Q: The target is a bacterial HEPN domain-containing protein.

Target sequence: MICYIHILTICAESPKLLYNAALFRVRNIFTGYDKEHRTENEVEVFQEVALLQRSYPNMHVRRVISYTHLEKMMRVTENADFFSGLPRQTAQQMVKQSVTDFKNWLASLREYKKHTRKVSG

Starting nanobody sequence: QVQLVESGGGLVQAGGSLRLSCAASGIIFSRYRMGWYRQAPGKERELVAGIFANGYFTYYADSVKGRFTISRDNAKNTVYLQMNSLKPEDTAVYYCAASSFGGDYYHYWGQGTQVTVSS

Structure prediction before any mutation:
Amino acid sequence: MICYIHILTICAESPKLLYNAALFRVRNIFTGYDKEHRTENEVEVFQEVALLQRSYPNMHVRRVISYTHLEKMMRVTENADFFSGLPRQTAQQMVKQSVTDFKNWLASLREYKKHTRKVSG
Amino acid sequence: QVQLVESGGGLVQAGGSLRLSCAASGIIFSRYRMGWYRQAPGKERELVAGIFANGYFTYYADSVKGRFTISRDNAKNTVYLQMNSLKPEDTAVYYCAASSFGGDYYHYWGQGTQVTVSS
Repeated sequence: MICYIHILTICAESPKLLYNAALFRVRNIFTGYDKEHRTENEVEVFQEVALLQRSYPNMHVRRVISYTHLEKMMRVTENADFFSGLPRQTAQQMVKQSVTDFKNWLASLREYKKHTRKVSG
Repeated sequence: QVQLVESGGGLVQAGGSLRLSCAASGIIFSRYRMGWYRQAPGKERELVAGIFANGYFTYYADSVKGRFTISRDNAKNTVYLQMNSLKPEDTAVYYCAASSFGGDYYHYWGQGTQVTVSS
């Protein structure tokens, strides 16, 4: 295992791995929300949502998962990238950034669709 | 180099039992969610059962609930699928999978083991 031999080098890359793990969940919750025939990835991520909501019945995950729910979900599922030895604030920031970036992408897509509809019509 | 090696498949009569094993190497096994998937001829691969890295949370396809049990032994880097009350519709190639969700969603896959249930 290369990770064991070069822990410092891999730890320097851990924030990017956590960001991508978090964003993966944000995307699959969004695309799999209220979907009848979920992909394998969506099925796996929604098992994590189920564990979160069983553990914290008041947390109702929406189509765009909040930072607070996502961070708690990654904790209760013991996500390896979240618990990779990063400082707590760094880990939380990476998870928060993934939600922020996804929301910004959605906003940009909505502006593009408004422009495209306007040009077409 | 990640390797997942399934064993325990074979031919069994309906109502019988089999226990599948999947030995993992090349990963920190205790950090991986493990799962069993199956693919019958002409059908899409489907989830059968999953078990989280900590071993406390498991989940099952509706078609196997109450009949199949997934478990893991982190000391042996092995995941198991106990299959009871087997039916002909359980006939498939069964695949072991490992997922860390780190970076990209990874399913490391074994080569599969055939389970055939005769009536």

A: All structures and binding outcomes discussed here are computed, not measured.

Q: Numbering each chain sequentially, the first trial gives the binder F52Y, F57W and Y59F in CDR2, plus S100M in CDR3. What happens?

A: The starting design has no reliable pose, so the old residues have no assignable contacts. The set is predicted to be deleterious. The variant cannot be placed either, leaving the cause unknown.

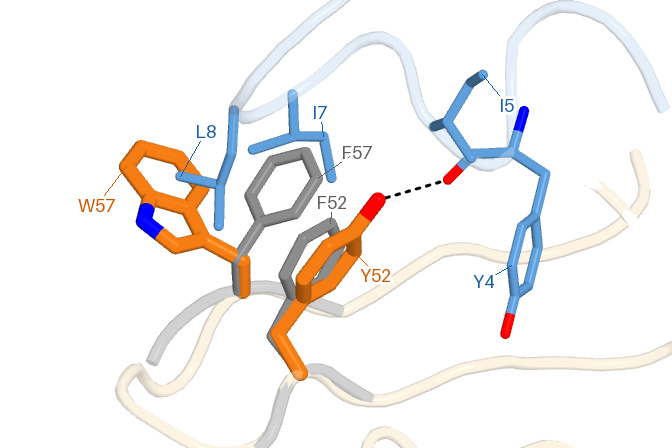
F52Y and F57W near target Y4, I5, I7 and L8, with the old binder laid onto the new pose; old side chains are gray, new ones orange and target residues blue. Dashes in these pictures mark polar contacts in a single prediction; a bond that most other predictions lack is treated as absent in the text.

Q: What about G26R and I27L in CDR1, with Y59F and Y105R?

A: These come out behind the start in the prediction. Adding positive charge in this way yields no settled pose.

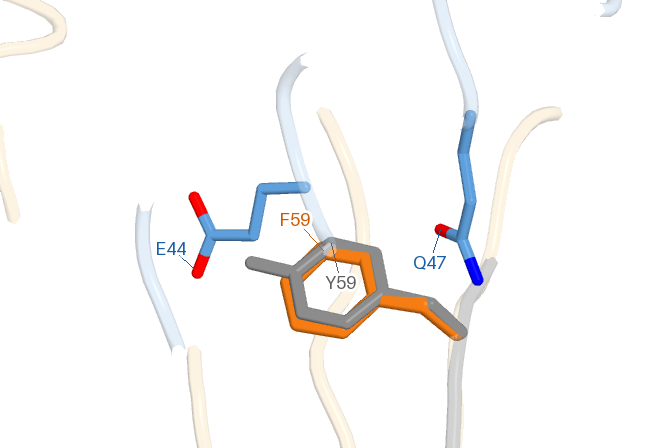
Y59F near target E44 and Q47, with the old binder laid onto the new pose.

Q: And R33K with S100R?

A: The pair is predicted to be harmful, and the binder's position stays uncertain.

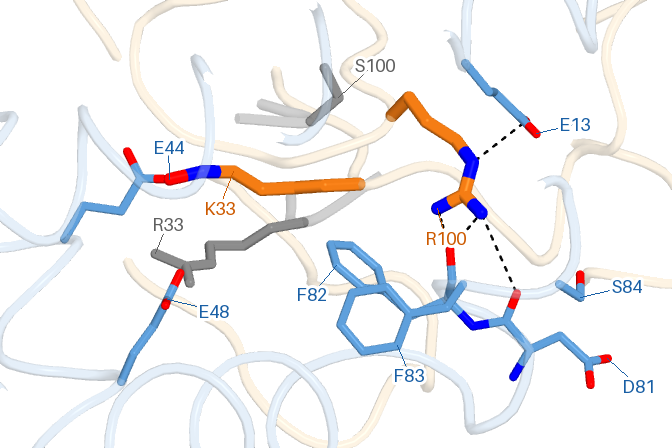
R33K and S100R with target residues including E44, E48, D81 and F82.

Q: Suppose alanines go into CDR1, as G26A and R33A?

A: That is predicted to be deleterious too. A long, charged side chain disappears, but there is no dependable interface to interpret.

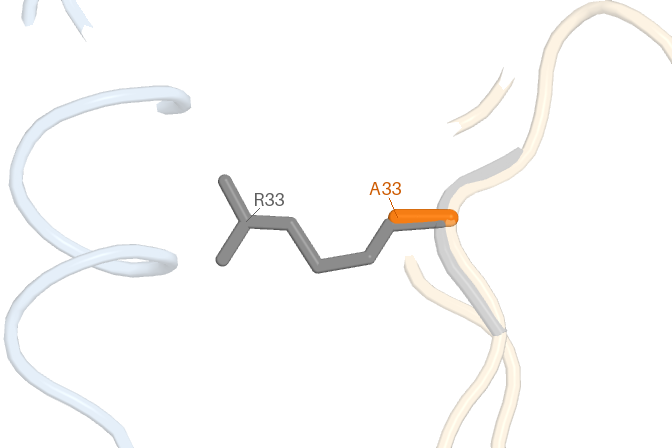
R33A, with the old binder laid onto the new pose and no target residue close enough to draw.

Q: What does Y59R do alone?

A: Trading this aromatic ring for a positive charge comes out behind in the prediction, again without a trustworthy pose.

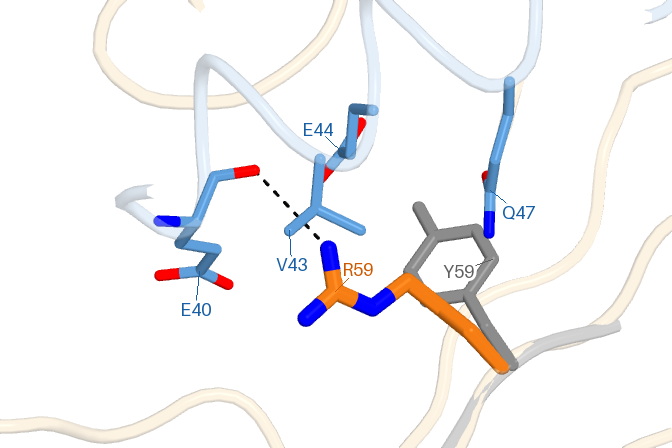
Y59R near target E40, V43, E44 and Q47, with the old binder superposed on the new pose.

Q: How do R33Y and F101L fare?

A: They are predicted to be harmful. CDR1 gains a ring and CDR3 loses one, but the placement remains unresolved.

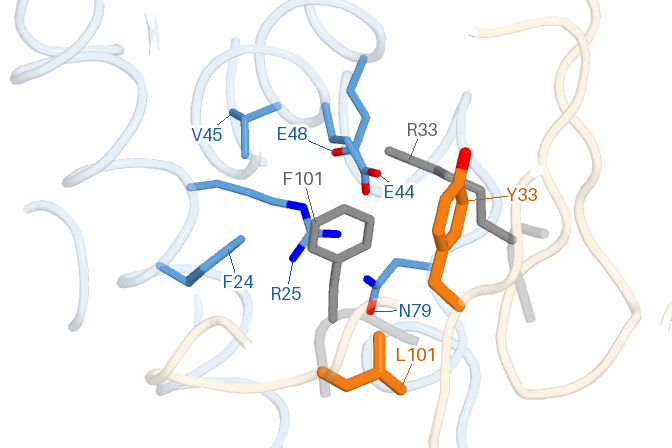
F101L and R33Y with target residues including F24, R25, E44 and E48.

Q: What about Y56R and F57P, neighbours in CDR2?

A: The prediction puts them behind the start. Proline may constrain the loop unfavorably, though no firm pose supports that guess.

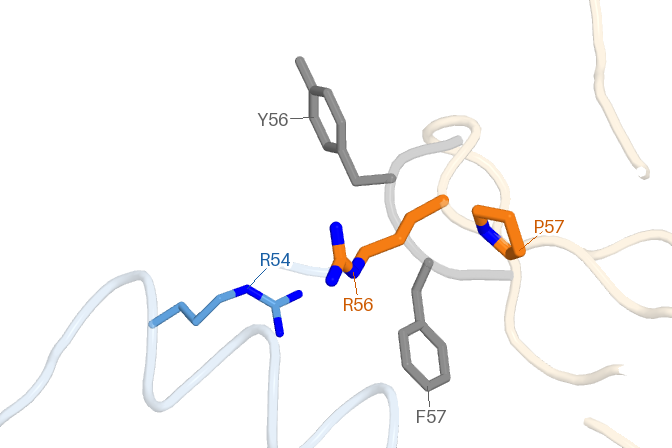
F57P and Y56R near target R54, with the old binder laid onto the new pose.

Q: And Y59L, which is hydrophobic but lacks the ring and hydroxyl?

A: It is predicted to be deleterious, with no reliable contacts to say why. The starting design is still the running best.

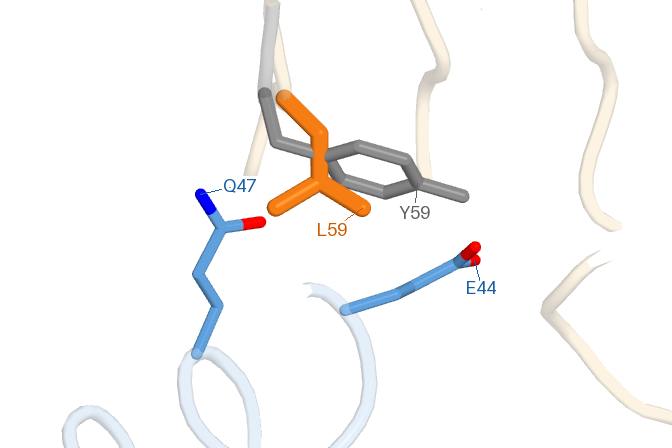
Y59L near target E44 and Q47, with the old binder superposed on the new pose.

Q: What does G102Y do in CDR3?

A: The glycine has no side chain and no assignable contacts. This mutation is predicted to be beneficial and is carried forward. The binder now takes a definite pose, with its Y102 against target L8 and F82. The ring probably gives the loop a hydrophobic anchor that glycine cannot supply.

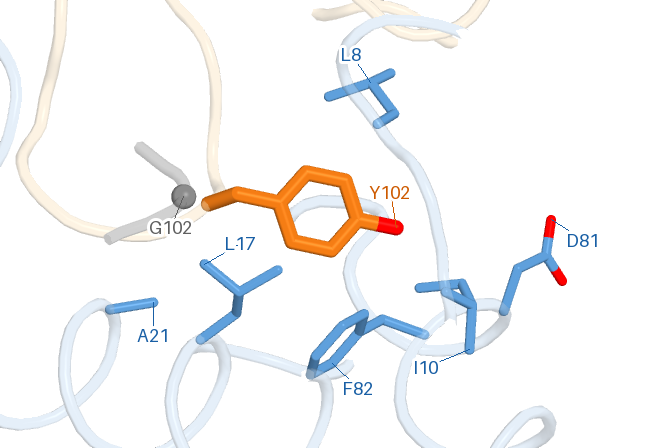
G102Y with target L8, I10, L17, A21, D81 and F82.

Q: On that background, what about N54S, S99L, Y105F and H107R?

A: Beforehand, binder N54 grazes target E78, and S99 has no stable partner. Binder Y105 rests against target F24 and E44, and H107 also meets E44.

The modelled interface improves, and all four mutations join the running best. Binder S54 has no lasting contact, L99 meets target E44, F105 lies against target F24, R25, E44, V45 and E48, and R107 hydrogen-bonds to target N41. Binder Y59, F101 and D104 gain packing with target E44, M74 and F24, respectively, while binder W109 loses target E40. Broader packing by CDR3 may explain the gain, but no single mutation can be credited.

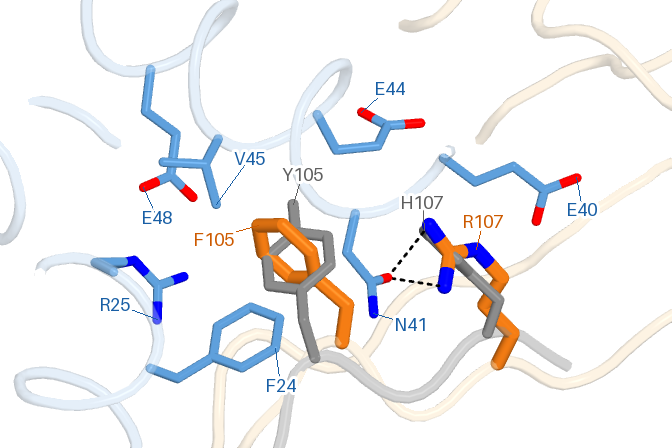
Y105F and H107R with target residues including F24, R25, N41, E44 and V45.

Q: How does the design take I28V, S54W, Y59T and L99Q?

A: Binder I28 and S54 make no steady contact. Binder Y59 hydrogen-bonds to target E44 and lies against E44 and Q47, while binder L99 also touches E44. The set is predicted to be strongly deleterious. The binder can no longer be placed reliably. Disturbed packing around target E44 is a plausible cause, though the bulky new tryptophan could also contribute.

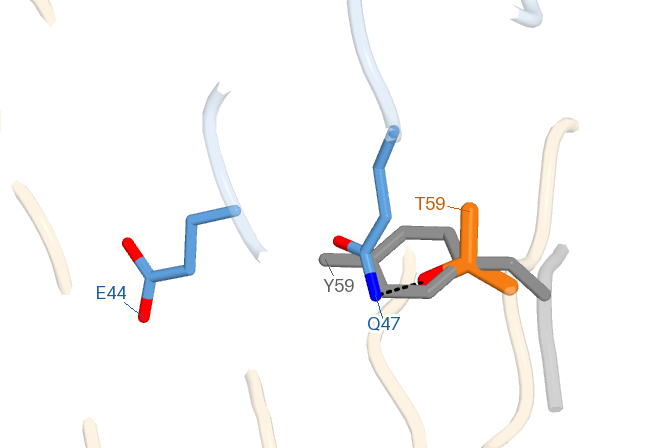
Y59T with target E44 and Q47.

Q: What if aromatics replace aromatics, with F57Y and Y59W?

A: Binder F57 sits against target L51 and R54, and Y59 has its contacts with target E44 and Q47. The modelled interface deteriorates sharply. Binder Y57 keeps only target L51, and W59 only target Q47. Binder F52 gains target E78, but CDR3 loses contacts with target M74, I10 and R25. Tryptophan probably cannot reproduce the tyrosine hydroxyl's bond to target E44, although the two mutations are not separated.

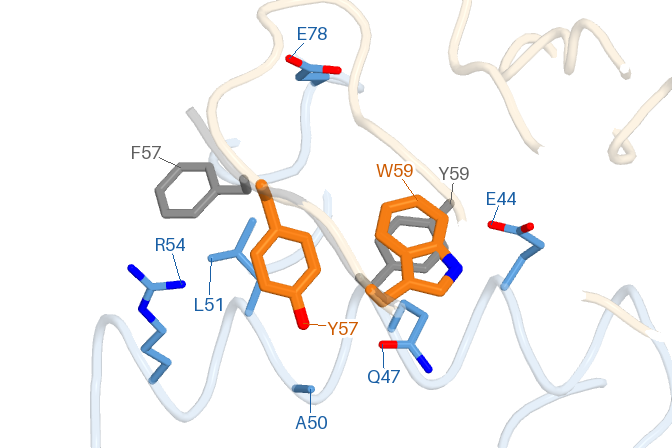
Y59W and F57Y with target residues including E44, Q47, L51 and R54.

Q: And R33Y with A53S?

A: Binder R33, though near the like-charged target R25, forms salt bridges with target E44 and E48, hydrogen-bonds to the E44 backbone and leans on E48. Binder A53 has no regular partner. The pair comes out far behind in the prediction, and no credible pose remains. The likely reason is that neutral tyrosine cannot replace arginine's charge pairing with the glutamates, though A53S may play a part.

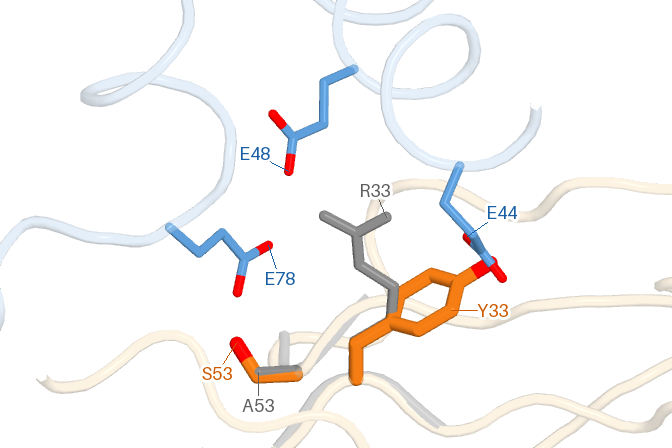
R33Y and A53S near target E44, E48 and E78, with the variant laid onto the earlier pose.

Q: What about R33P with F101Y?

A: Binder R33 holds those same glutamates, and F101 nestles against target R25, M74 and F82. This is predicted to be very harmful, and the pose again becomes uncertain. Proline cannot form salt bridges, and the added hydroxyl may suit a partly hydrophobic site poorly. Either could be responsible.

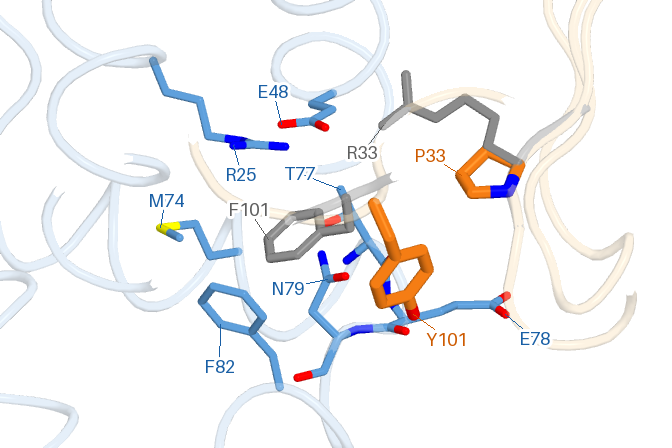
F101Y and R33P near target residues including R25, E48, M74 and F82, with the variant laid onto the earlier pose.

Q: How do F101E and R107N fare?

A: Binder F101 has the packing just described, and R107 hydrogen-bonds to target N41. The modelled interface deteriorates greatly. The pose shifts, binder E101 lies near the similarly negative target E48, and N107 finds no steady partner. Binder F105 also loses target R25, V45 and E48. Charge repulsion, lost aromatic packing and the missing hydrogen bond may all contribute.

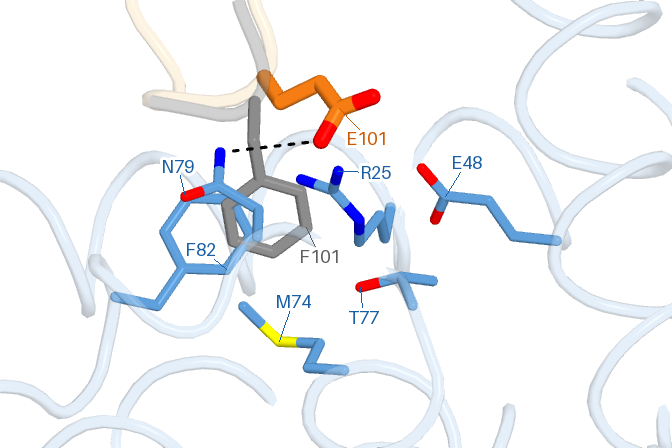
F101E with target R25, E48, M74, T77, N79 and F82.

Q: What happens with G103E and Y106G in CDR3?

A: Binder G103 only brushes target L17, A21, F24 and R25, and Y106 has no persistent contact. The pair is predicted to be helpful and enters the running best. Binder E103 lies against target N20 and F24, while G106 stays unengaged. Binder F101 gains target A21 and F105 gains target N41, whereas binder Y102, D104 and F105 lose target I10, F24 and R25, respectively. Glutamate forms no salt bridge here, so it may help by filling space; the new glycine may also let the loop adjust.

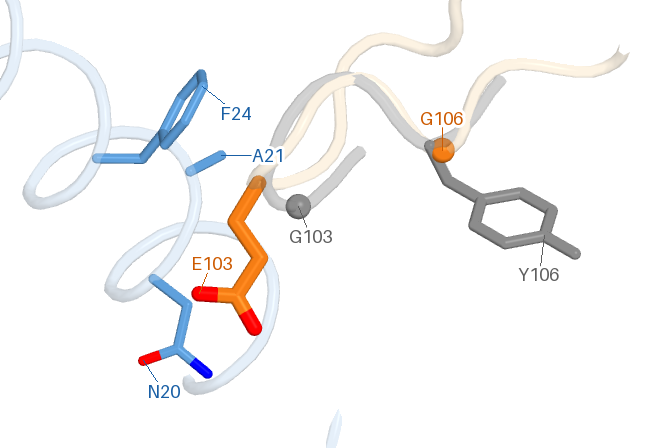
G103E and Y106G with target N20, A21 and F24.

Q: And F52I with Y56N in CDR2?

A: Binder F52 presses against target Q47, E48, L51 and T77, while Y56 makes no stable contact. The variant comes out ahead in the prediction and becomes the running best. Binder I52 merely skims target L51, V76 and T77, N56 remains unengaged, and binder F101 loses target A21. With less packing than before, the contacts do not explain the gain.

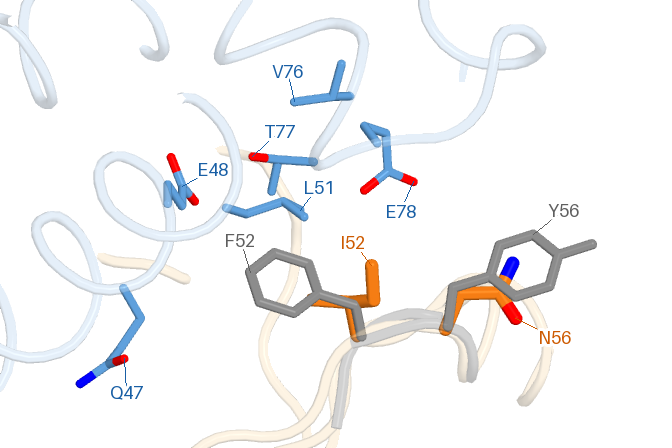
F52I and Y56N with target Q47, E48, L51, V76, T77 and E78.

Q: What about F57W, L99Q, Y102W and E103L together?

A: Binder F57 covers target Q47, A50, L51 and R54, and L99 touches target E44. Binder Y102 now meets target L17 and F82, and E103 meets target N20 and F24.

The set is predicted to be highly deleterious and is dropped. Binder W57 lies against target Q47, E48 and L51, Q99 hardly reaches target E44, W102 meets target A12, L18 and F82, and L103 has no lasting contact. Binder R107 gains a salt bridge with target E40. However, hydrogen bonds vanish between binder R33 and the target E44 backbone, and between the binder F101 backbone and target R25; binder F105 also loses target N41. The larger rings may push the loops out of register, but no mutation is isolated.

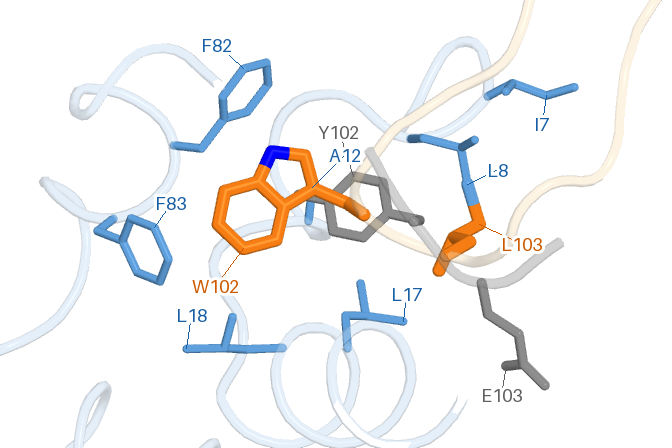
Y102W and E103L with target residues including A12, L17, L18 and F82.

Q: Which design is best overall?

A: The one carrying F52I, N54S, Y56N, S99L, G102Y, G103E, Y105F, Y106G and H107R. It comes out far ahead of the start in the prediction, with a confidently modelled interface.

Final sequence: QVQLVESGGGLVQAGGSLRLSCAASGIIFSRYRMGWYRQAPGKERELVAGIIASGNFTYYADSVKGRFTISRDNAKNTVYLQMNSLKPEDTAVYYCAALSFYEDFGRYWGQGTQVTVSS

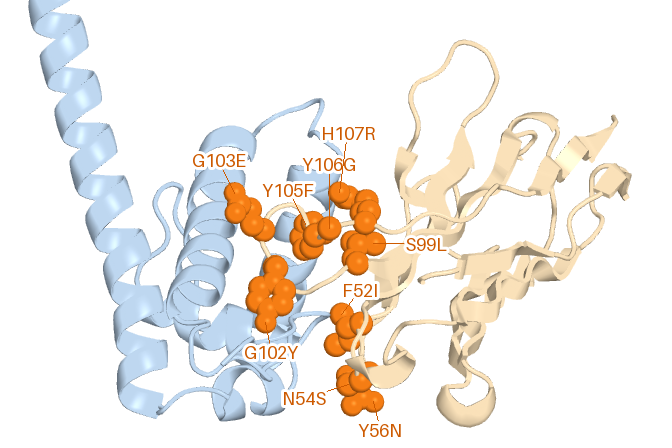
The whole final complex, with the target pale blue, the binder pale orange and side chains that differ from the start as orange spheres.

Q: What does this target want from a binder?

A: The predictions favor positive charges and hydrogen-bond donors facing its acidic helix. Binder R33 pairs with target E44 and E48, and framework R45 with target E40. Binder Y37 and Y59 hydrogen-bond to target E44, and binder R107 to target N41 and the E40 backbone. Binder D104 also bonds to target N41, and elsewhere binder R31 pairs with target D81.

They also favor aromatic packing: binder F101 against target R25, M74 and F82, Y102 against target L17 and F82, F105 against target F24 and V45, and F57 against target L51 and R54. Binder L47, L99 and E103 add packing around them. Among the gains, only tyrosine at 102 is shown to help on its own.

The predictions disfavor arginine or leucine at binder position 59, at least in the starting design. On the less certain evidence of combined mutations, they also argue against removing R33, putting an acid at 101 or glutamine at 99, and enlarging 57, 59 or 102 to tryptophan.